Researcher: A binder at this site has to satisfy exposed backbone hydrogen-bonding groups while also covering aromatic and aliphatic side chains that lie among charged ones. The target is the CRISPR-associated endoribonuclease Cas2 from Sulfurimonadaceae.

Its sequence is: MLKRYLITYDIPLSKRRTKVHDLLQGYGFRVNDSVFEITVAASQIETLTAKLEALIKPKDDSVRIYSLCLSCAKVAFALGKEPTPFEAQDTQI

The starting design, an 89-residue minibinder, is: SIEEEREAFLREMRREARRIRREARRRGLSLRELRRRLARLARRLARKYGVKLPAPPNINEGEPPMQVPAELTRGGRTIRMNIIIPLNQ

Modeller: Nothing here is measured in a lab: the structures are predicted, and each effect is judged from the computed interface. Every swap is made in the binder and compared with the template, meaning the best design so far.

Researcher: Is Arg80Glu a gain-of-affinity swap?

Modeller: No, predicted affinity falls sharply. Arg80, on the binder's second strand, lies against target Phe29 and Ala88 and pairs backbones with target Gln89. The glutamate variant cannot be placed reliably. Repulsion from nearby target Glu87 is a plausible cause.

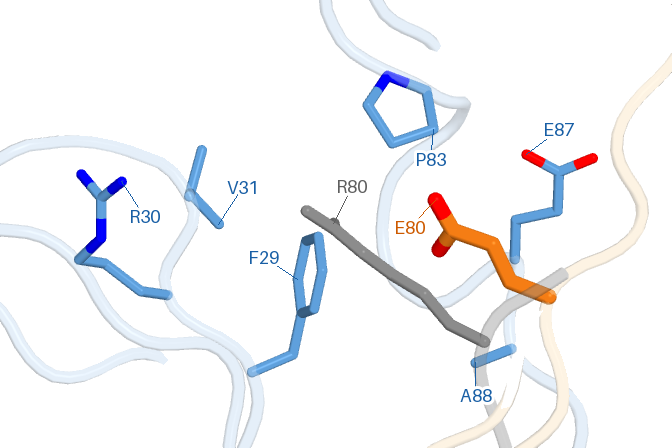
Arg80Glu is shown near target Phe29, Glu87 and Ala88, with the old side chain gray, the new one orange and target residues blue. Each close-up shows one of several predicted models, with close polar atoms joined by dashes; the description keeps to bonds found in a majority of the models.

Researcher: Does the Arg14Lys variant show enhanced affinity over the template?

Modeller: No, the two are predicted to be comparable, so arginine stays. From the first helix, Arg14 hydrogen-bonds to the backbone of target Gln92 and rests on target Ile93. Lysine keeps only the packing, while binder Asn82 gains contact with target Asp90. That hydrogen bond appears dispensable.

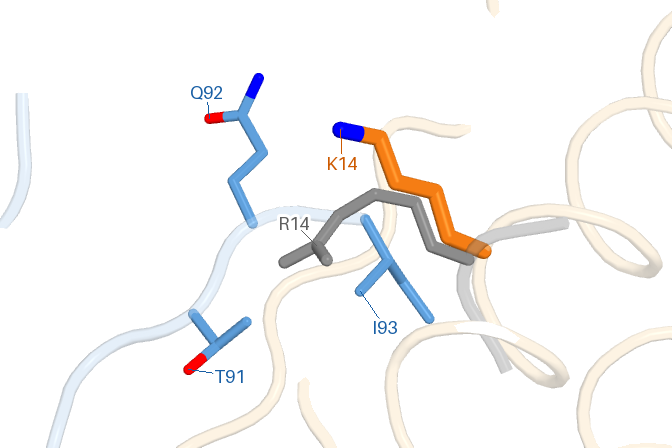
Arg14Lys is shown beside target Thr91, Gln92 and Ile93.

Researcher: Does Glu71Leu favour binding or disfavour it?

Modeller: Neither, it seems from the prediction, and the template stands. Both side chains meet target Phe29 from the first strand, so making this contact more hydrophobic brings no evident benefit.

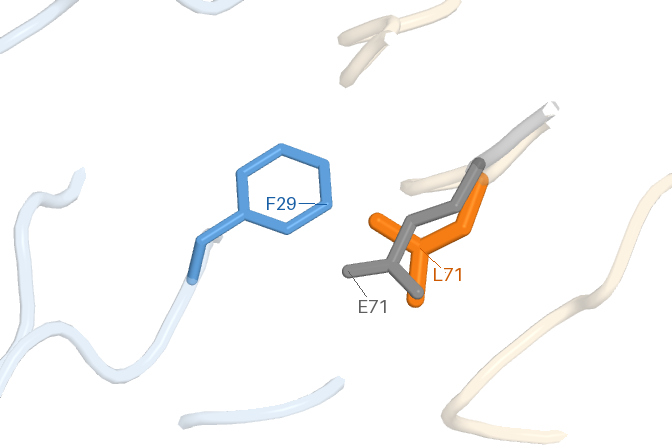
Glu71Leu is shown with target Phe29.

Researcher: Would you expect Glu61Asp to loosen the binder's hold?

Modeller: No, the modelled hold is about the same, and the swap is not kept. Loop residue Glu61 only grazes target Tyr27 and Lys51, whereas aspartate hydrogen-bonds to the first and forms a salt bridge with the second. The cost of shedding water may cancel those gains.

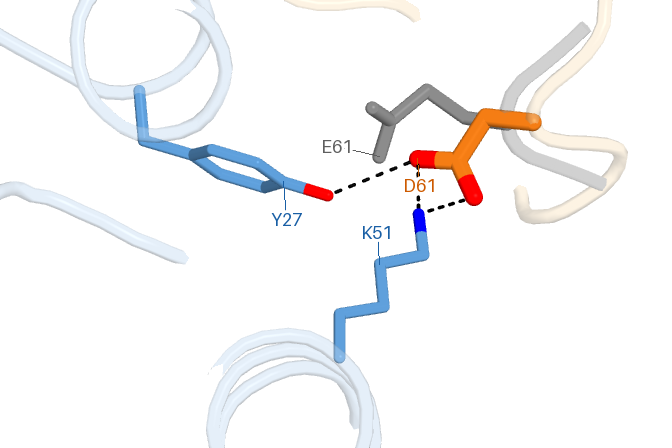
Glu61Asp is shown near target Tyr27 and Lys51.

Researcher: Imagine a version differing from the template only by Ala55Tyr and Gln67Arg. How would its affinity compare?

Modeller: It is predicted to be far lower. In the template, loop residue Ala55 touches target Gln25, and Gln67 on the first strand hydrogen-bonds to the backbone of target Thr39. The variant has no dependable docking. Either larger side chain might crowd the site, but this round cannot separate them.

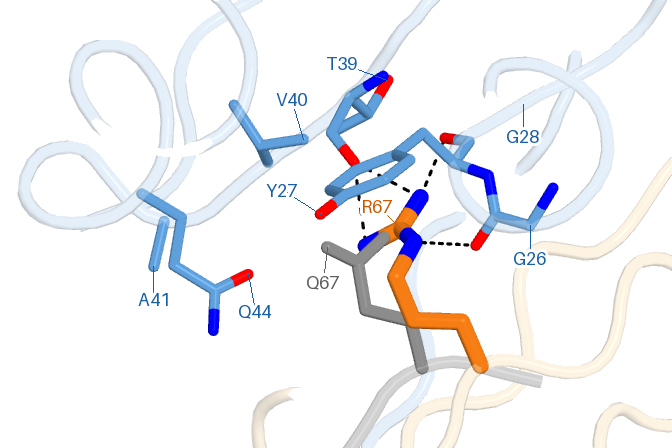
Gln67Arg is shown among target Tyr27, Thr39 and Gln44.

Researcher: Can a variant with Arg21Tyr and Pro54Tyr out-bind the template?

Modeller: No, it ties in the prediction, and neither swap is kept. Tyr21, in the first helix, loses arginine's hydrogen bond to the backbone of target Ile93. Loop residue Tyr54 settles against target Gln25 and Phe29, which proline hardly reaches. Binder Ile84 gains contact with target Thr91, but binder Glu71 leaves target Phe29, so gains and losses may balance.

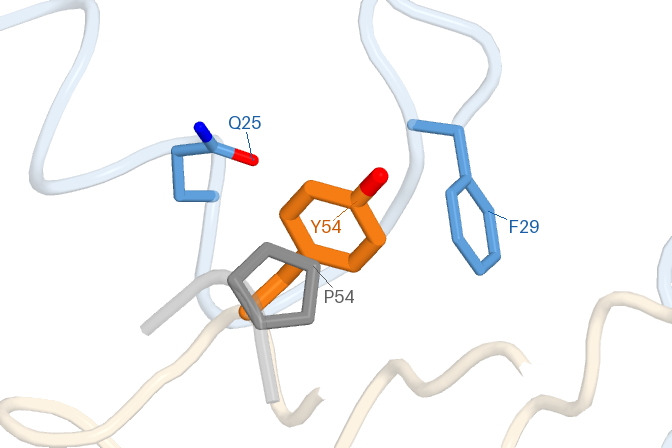
Pro54Tyr is shown beside target Gln25 and Phe29.

Researcher: Is Arg21Tyr alone a gain-of-affinity swap?

Modeller: No, computed affinity is essentially unchanged, so the template stays. The bond to target Ile93 disappears again and tyrosine finds no lasting contact, suggesting that this bond contributes little.

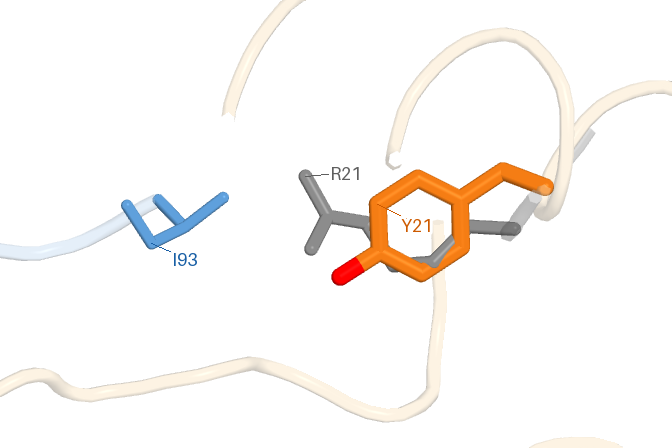
Arg21Tyr is shown with target Ile93.

Researcher: Does the Asn82Lys variant show enhanced affinity?

Modeller: No, predicted affinity is greatly diminished. Asn82, on the second strand, pairs its backbone with target Gln89 and Thr91. Lysine has the same backbone groups, yet no trustworthy complex emerges. Its long, charged side chain may not fit beside the paired strands.

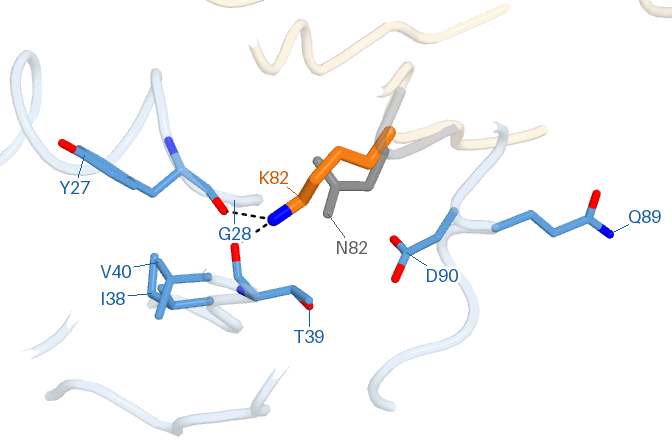
Asn82Lys is shown among target Thr39, Gln89 and Asp90.

Researcher: Does Ile84Phe favour binding or disfavour it?

Modeller: It favours binding in the prediction and enters the template. This second-strand position keeps its backbone bonds to target Thr91 and Ile93 and its packing against target Leu2. The ring also reaches target Thr39, and binder Asn82 gains contact with target Asp90. Phenylalanine probably fills space that isoleucine leaves open.

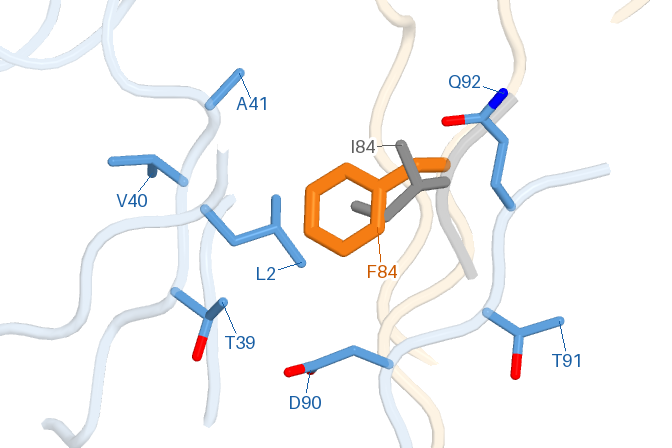
Ile84Phe is shown with target Leu2, Thr39 and Thr91.

Researcher: Would you expect Arg80Lys to loosen the hold?

Modeller: No, it tightens the modelled hold and is carried forward. Lysine preserves the contacts with target Phe29, Ala88 and Gln89, and adds packing and a salt bridge with target Glu87. Arginine is positive too, so the advantage presumably lies in where lysine places its charge.

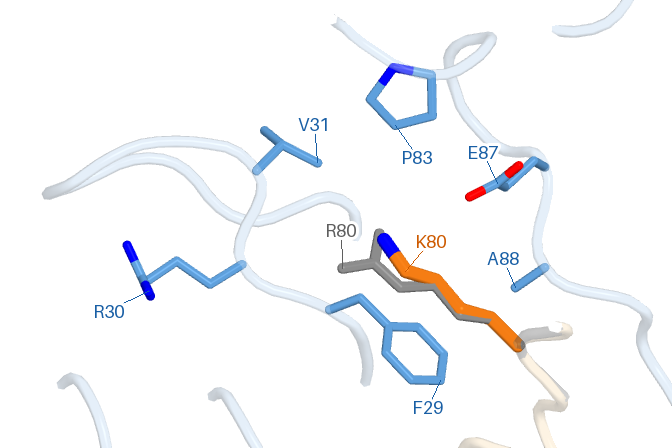
Arg80Lys is shown near target Phe29, Glu87 and Ala88.

Researcher: Imagine the template with Gln67Arg, Glu71Gln and Arg74Lys. How would its affinity compare?

Modeller: Predicted affinity is lower. Gln67 now hydrogen-bonds to the backbones of target Tyr27 and Thr39. Arginine still bonds to Tyr27 and touches target Gln44, but loses the Thr39 link, and binder Ala55 leaves target Gln25. Further along the strand, Gln71 still meets target Phe29, and position 74 stays out of steady contact. Position 67 is the likeliest cause, though this round does not isolate it.

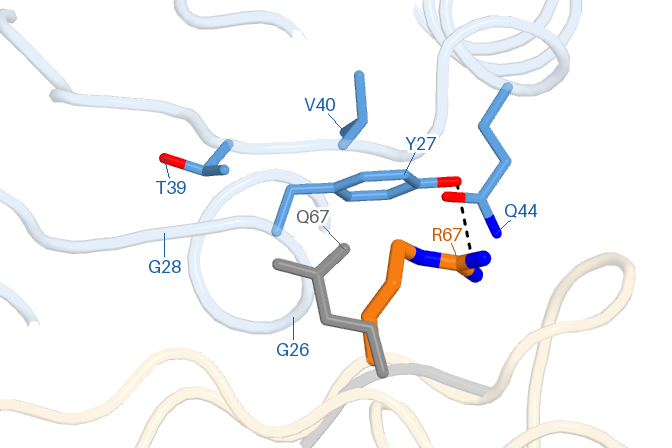
Gln67Arg is shown beside target Tyr27, Thr39 and Gln44.

Researcher: Can a variant with Leu10Tyr, Arg14Gly and Met81Ile out-bind the template?

Modeller: No, it is predicted to fall far short. In the first helix, Tyr10 keeps leucine's contact with target Thr91, adds a hydrogen bond to it and reaches target Ile93, while Gly14 nearly loses Ile93. Second-strand position 81 only skims the target either way. Glycine may cost both packing and helix stability, but no single swap can be blamed.

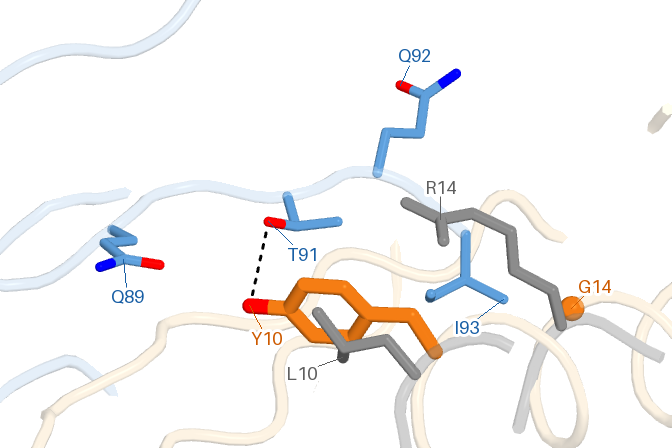
Leu10Tyr and Arg14Gly are shown with target Thr91 and Ile93.

Researcher: Is Gln67Arg by itself a gain-of-affinity swap?

Modeller: No, it reduces predicted affinity. Its hydrogen bonds shift from the backbones of target Tyr27 and Thr39 to those of target Gln25 and Gly26. Some packing appears elsewhere, but binder Arg21, Ala55 and Pro69 each lose a contact. Glutamine seems better sized to bridge the two target segments.

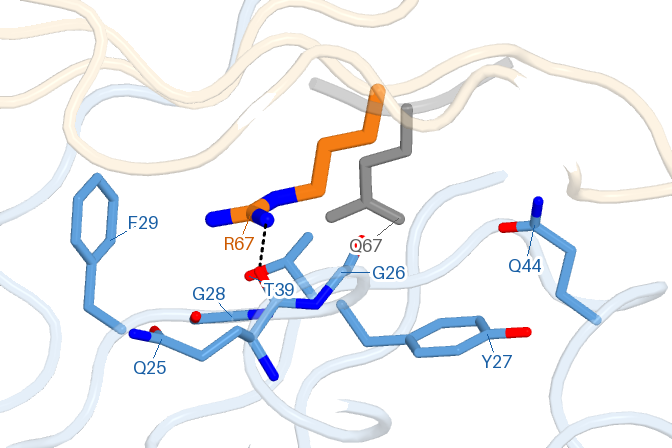
Gln67Arg is shown among target Gln25, Gly26, Tyr27 and Thr39.

Researcher: Does a variant with Leu10Asn, Met13Gln and Gln67Asn show enhanced affinity?

Modeller: No, computed affinity is much diminished. Asn10 and Gln13 still touch target Thr91 and Ile93 respectively, and Asn10 adds a hydrogen bond, but both replace hydrophobic helix residues. The shorter Asn67 keeps the bond to target Thr39 and meets target Val40 while losing target Tyr27. Poorer hydrophobic burial and the broken bridge could both contribute.

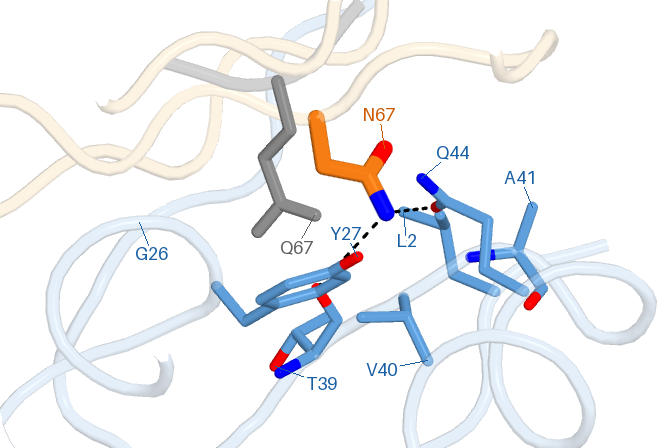
Gln67Asn is shown near target Tyr27, Thr39 and Val40.

Researcher: Does Arg14Trp favour binding or disfavour it?

Modeller: It strongly disfavours binding in the prediction. Arg14 lies against target Ile93, and with tryptophan no convincing bound arrangement appears. Since lysine is tolerated in an earlier template, this spot may suit a flexible, positive chain better than a bulky ring.

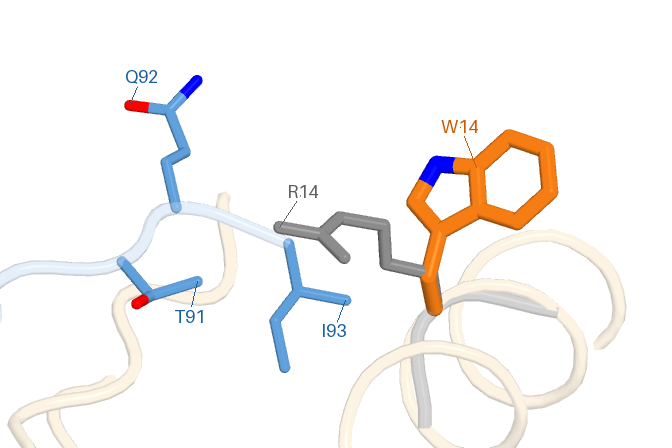
Arg14Trp is shown laid onto the earlier design's pose, beside target Thr91, Gln92 and Ile93.

Researcher: Would you expect Pro54Leu with Pro69Val to loosen the hold?

Modeller: No, the predicted hold tightens, and both join the template. Leu54 turns a glancing contact with target Phe29 into real packing. On the first strand, Val69 keeps target Gly26, Tyr27 and Phe29 and adds Gly28. Binder Ile59 also gains a backbone hydrogen bond to target Lys51. Valine generally suits strands better than proline, which may help, but the credit belongs to the pair.

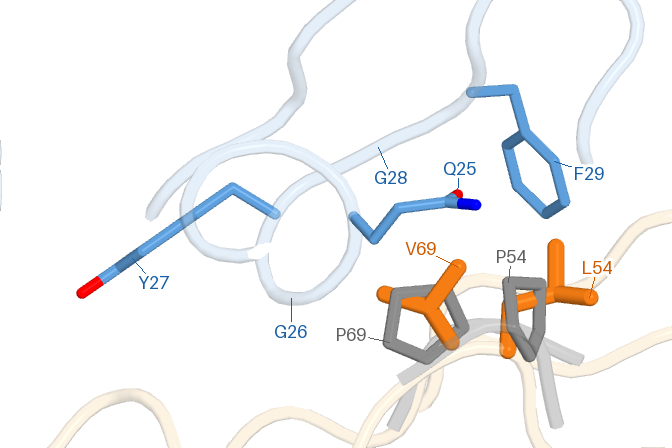
Pro69Val and Pro54Leu are shown with target Gly26, Tyr27, Gly28 and Phe29.

Researcher: Imagine the template with Leu31Lys, Pro64Asn and Pro86Asp. How would its affinity compare?

Modeller: Predicted affinity is higher, and all three are kept. Loop residue Asp86 replaces proline's packing against target Ile93 with a backbone-to-backbone hydrogen bond, plausibly using the amide hydrogen that proline lacks. In another loop, Asn64 loses a backbone bond to target Ser43, while binder Glu63 rearranges to hydrogen-bond with target Tyr27 and Gln44. Binder Ile59 loses its bond to target Lys51. Position 31, in the second helix, has no stable target contact before or after. The separate contributions remain unresolved.

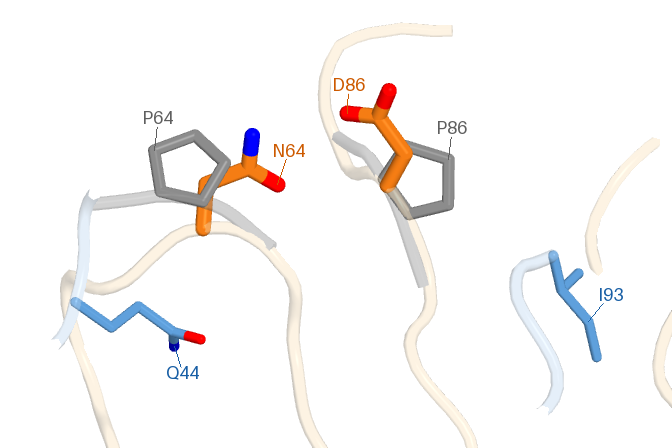
Pro64Asn and Pro86Asp are shown with target Gln44 and Ile93.

Researcher: Which design is best overall?

Modeller: The one carrying Leu31Lys, Pro54Leu, Pro64Asn, Pro69Val, Arg80Lys, Ile84Phe and Pro86Asp. It is predicted to be far better than the start, with a confidently modelled interface.

Its sequence is: SIEEEREAFLREMRREARRIRREARRRGLSKRELRRRLARLARRLARKYGVKLLAPPNINEGENPMQVVAELTRGGRTIKMNIFIDLNQ

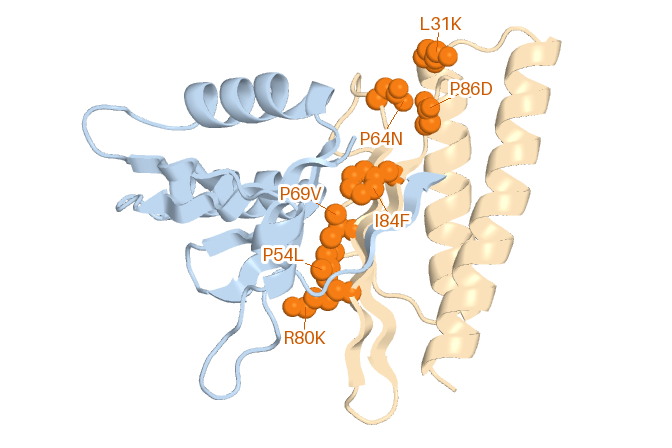
The whole final complex is shown with the target pale blue, the binder pale orange and side chains that differ from the start as orange spheres.

Researcher: What does this target want from a binder?

Modeller: The predictions favour backbone pairing with target Gln89, Thr91 and Ile93, supplied by binder positions 80, 82, 84 and 86. Along that stretch they prefer lysine at 80 to reach target Glu87, the compact asparagine over lysine at 82, and phenylalanine at 84 against target Leu2 and Thr39.

They also favour glutamine at binder position 67, bridging the backbones of target Tyr27 and Thr39. Aliphatic side chains at 54 and 69 cover the area around target Phe29, though their support, like that for Asp86, comes from combined swaps. On the first helix, arginine or lysine suits 14, and keeping 10 and 13 hydrophobic looks prudent.

The predictions argue against a negative charge at binder position 80, lysine at 82, arginine at 67 and tryptophan at 14. The swaps at 21, 61 and 71 make little difference, so an extra modelled hydrogen bond or salt bridge is not enough on its own to expect tighter binding.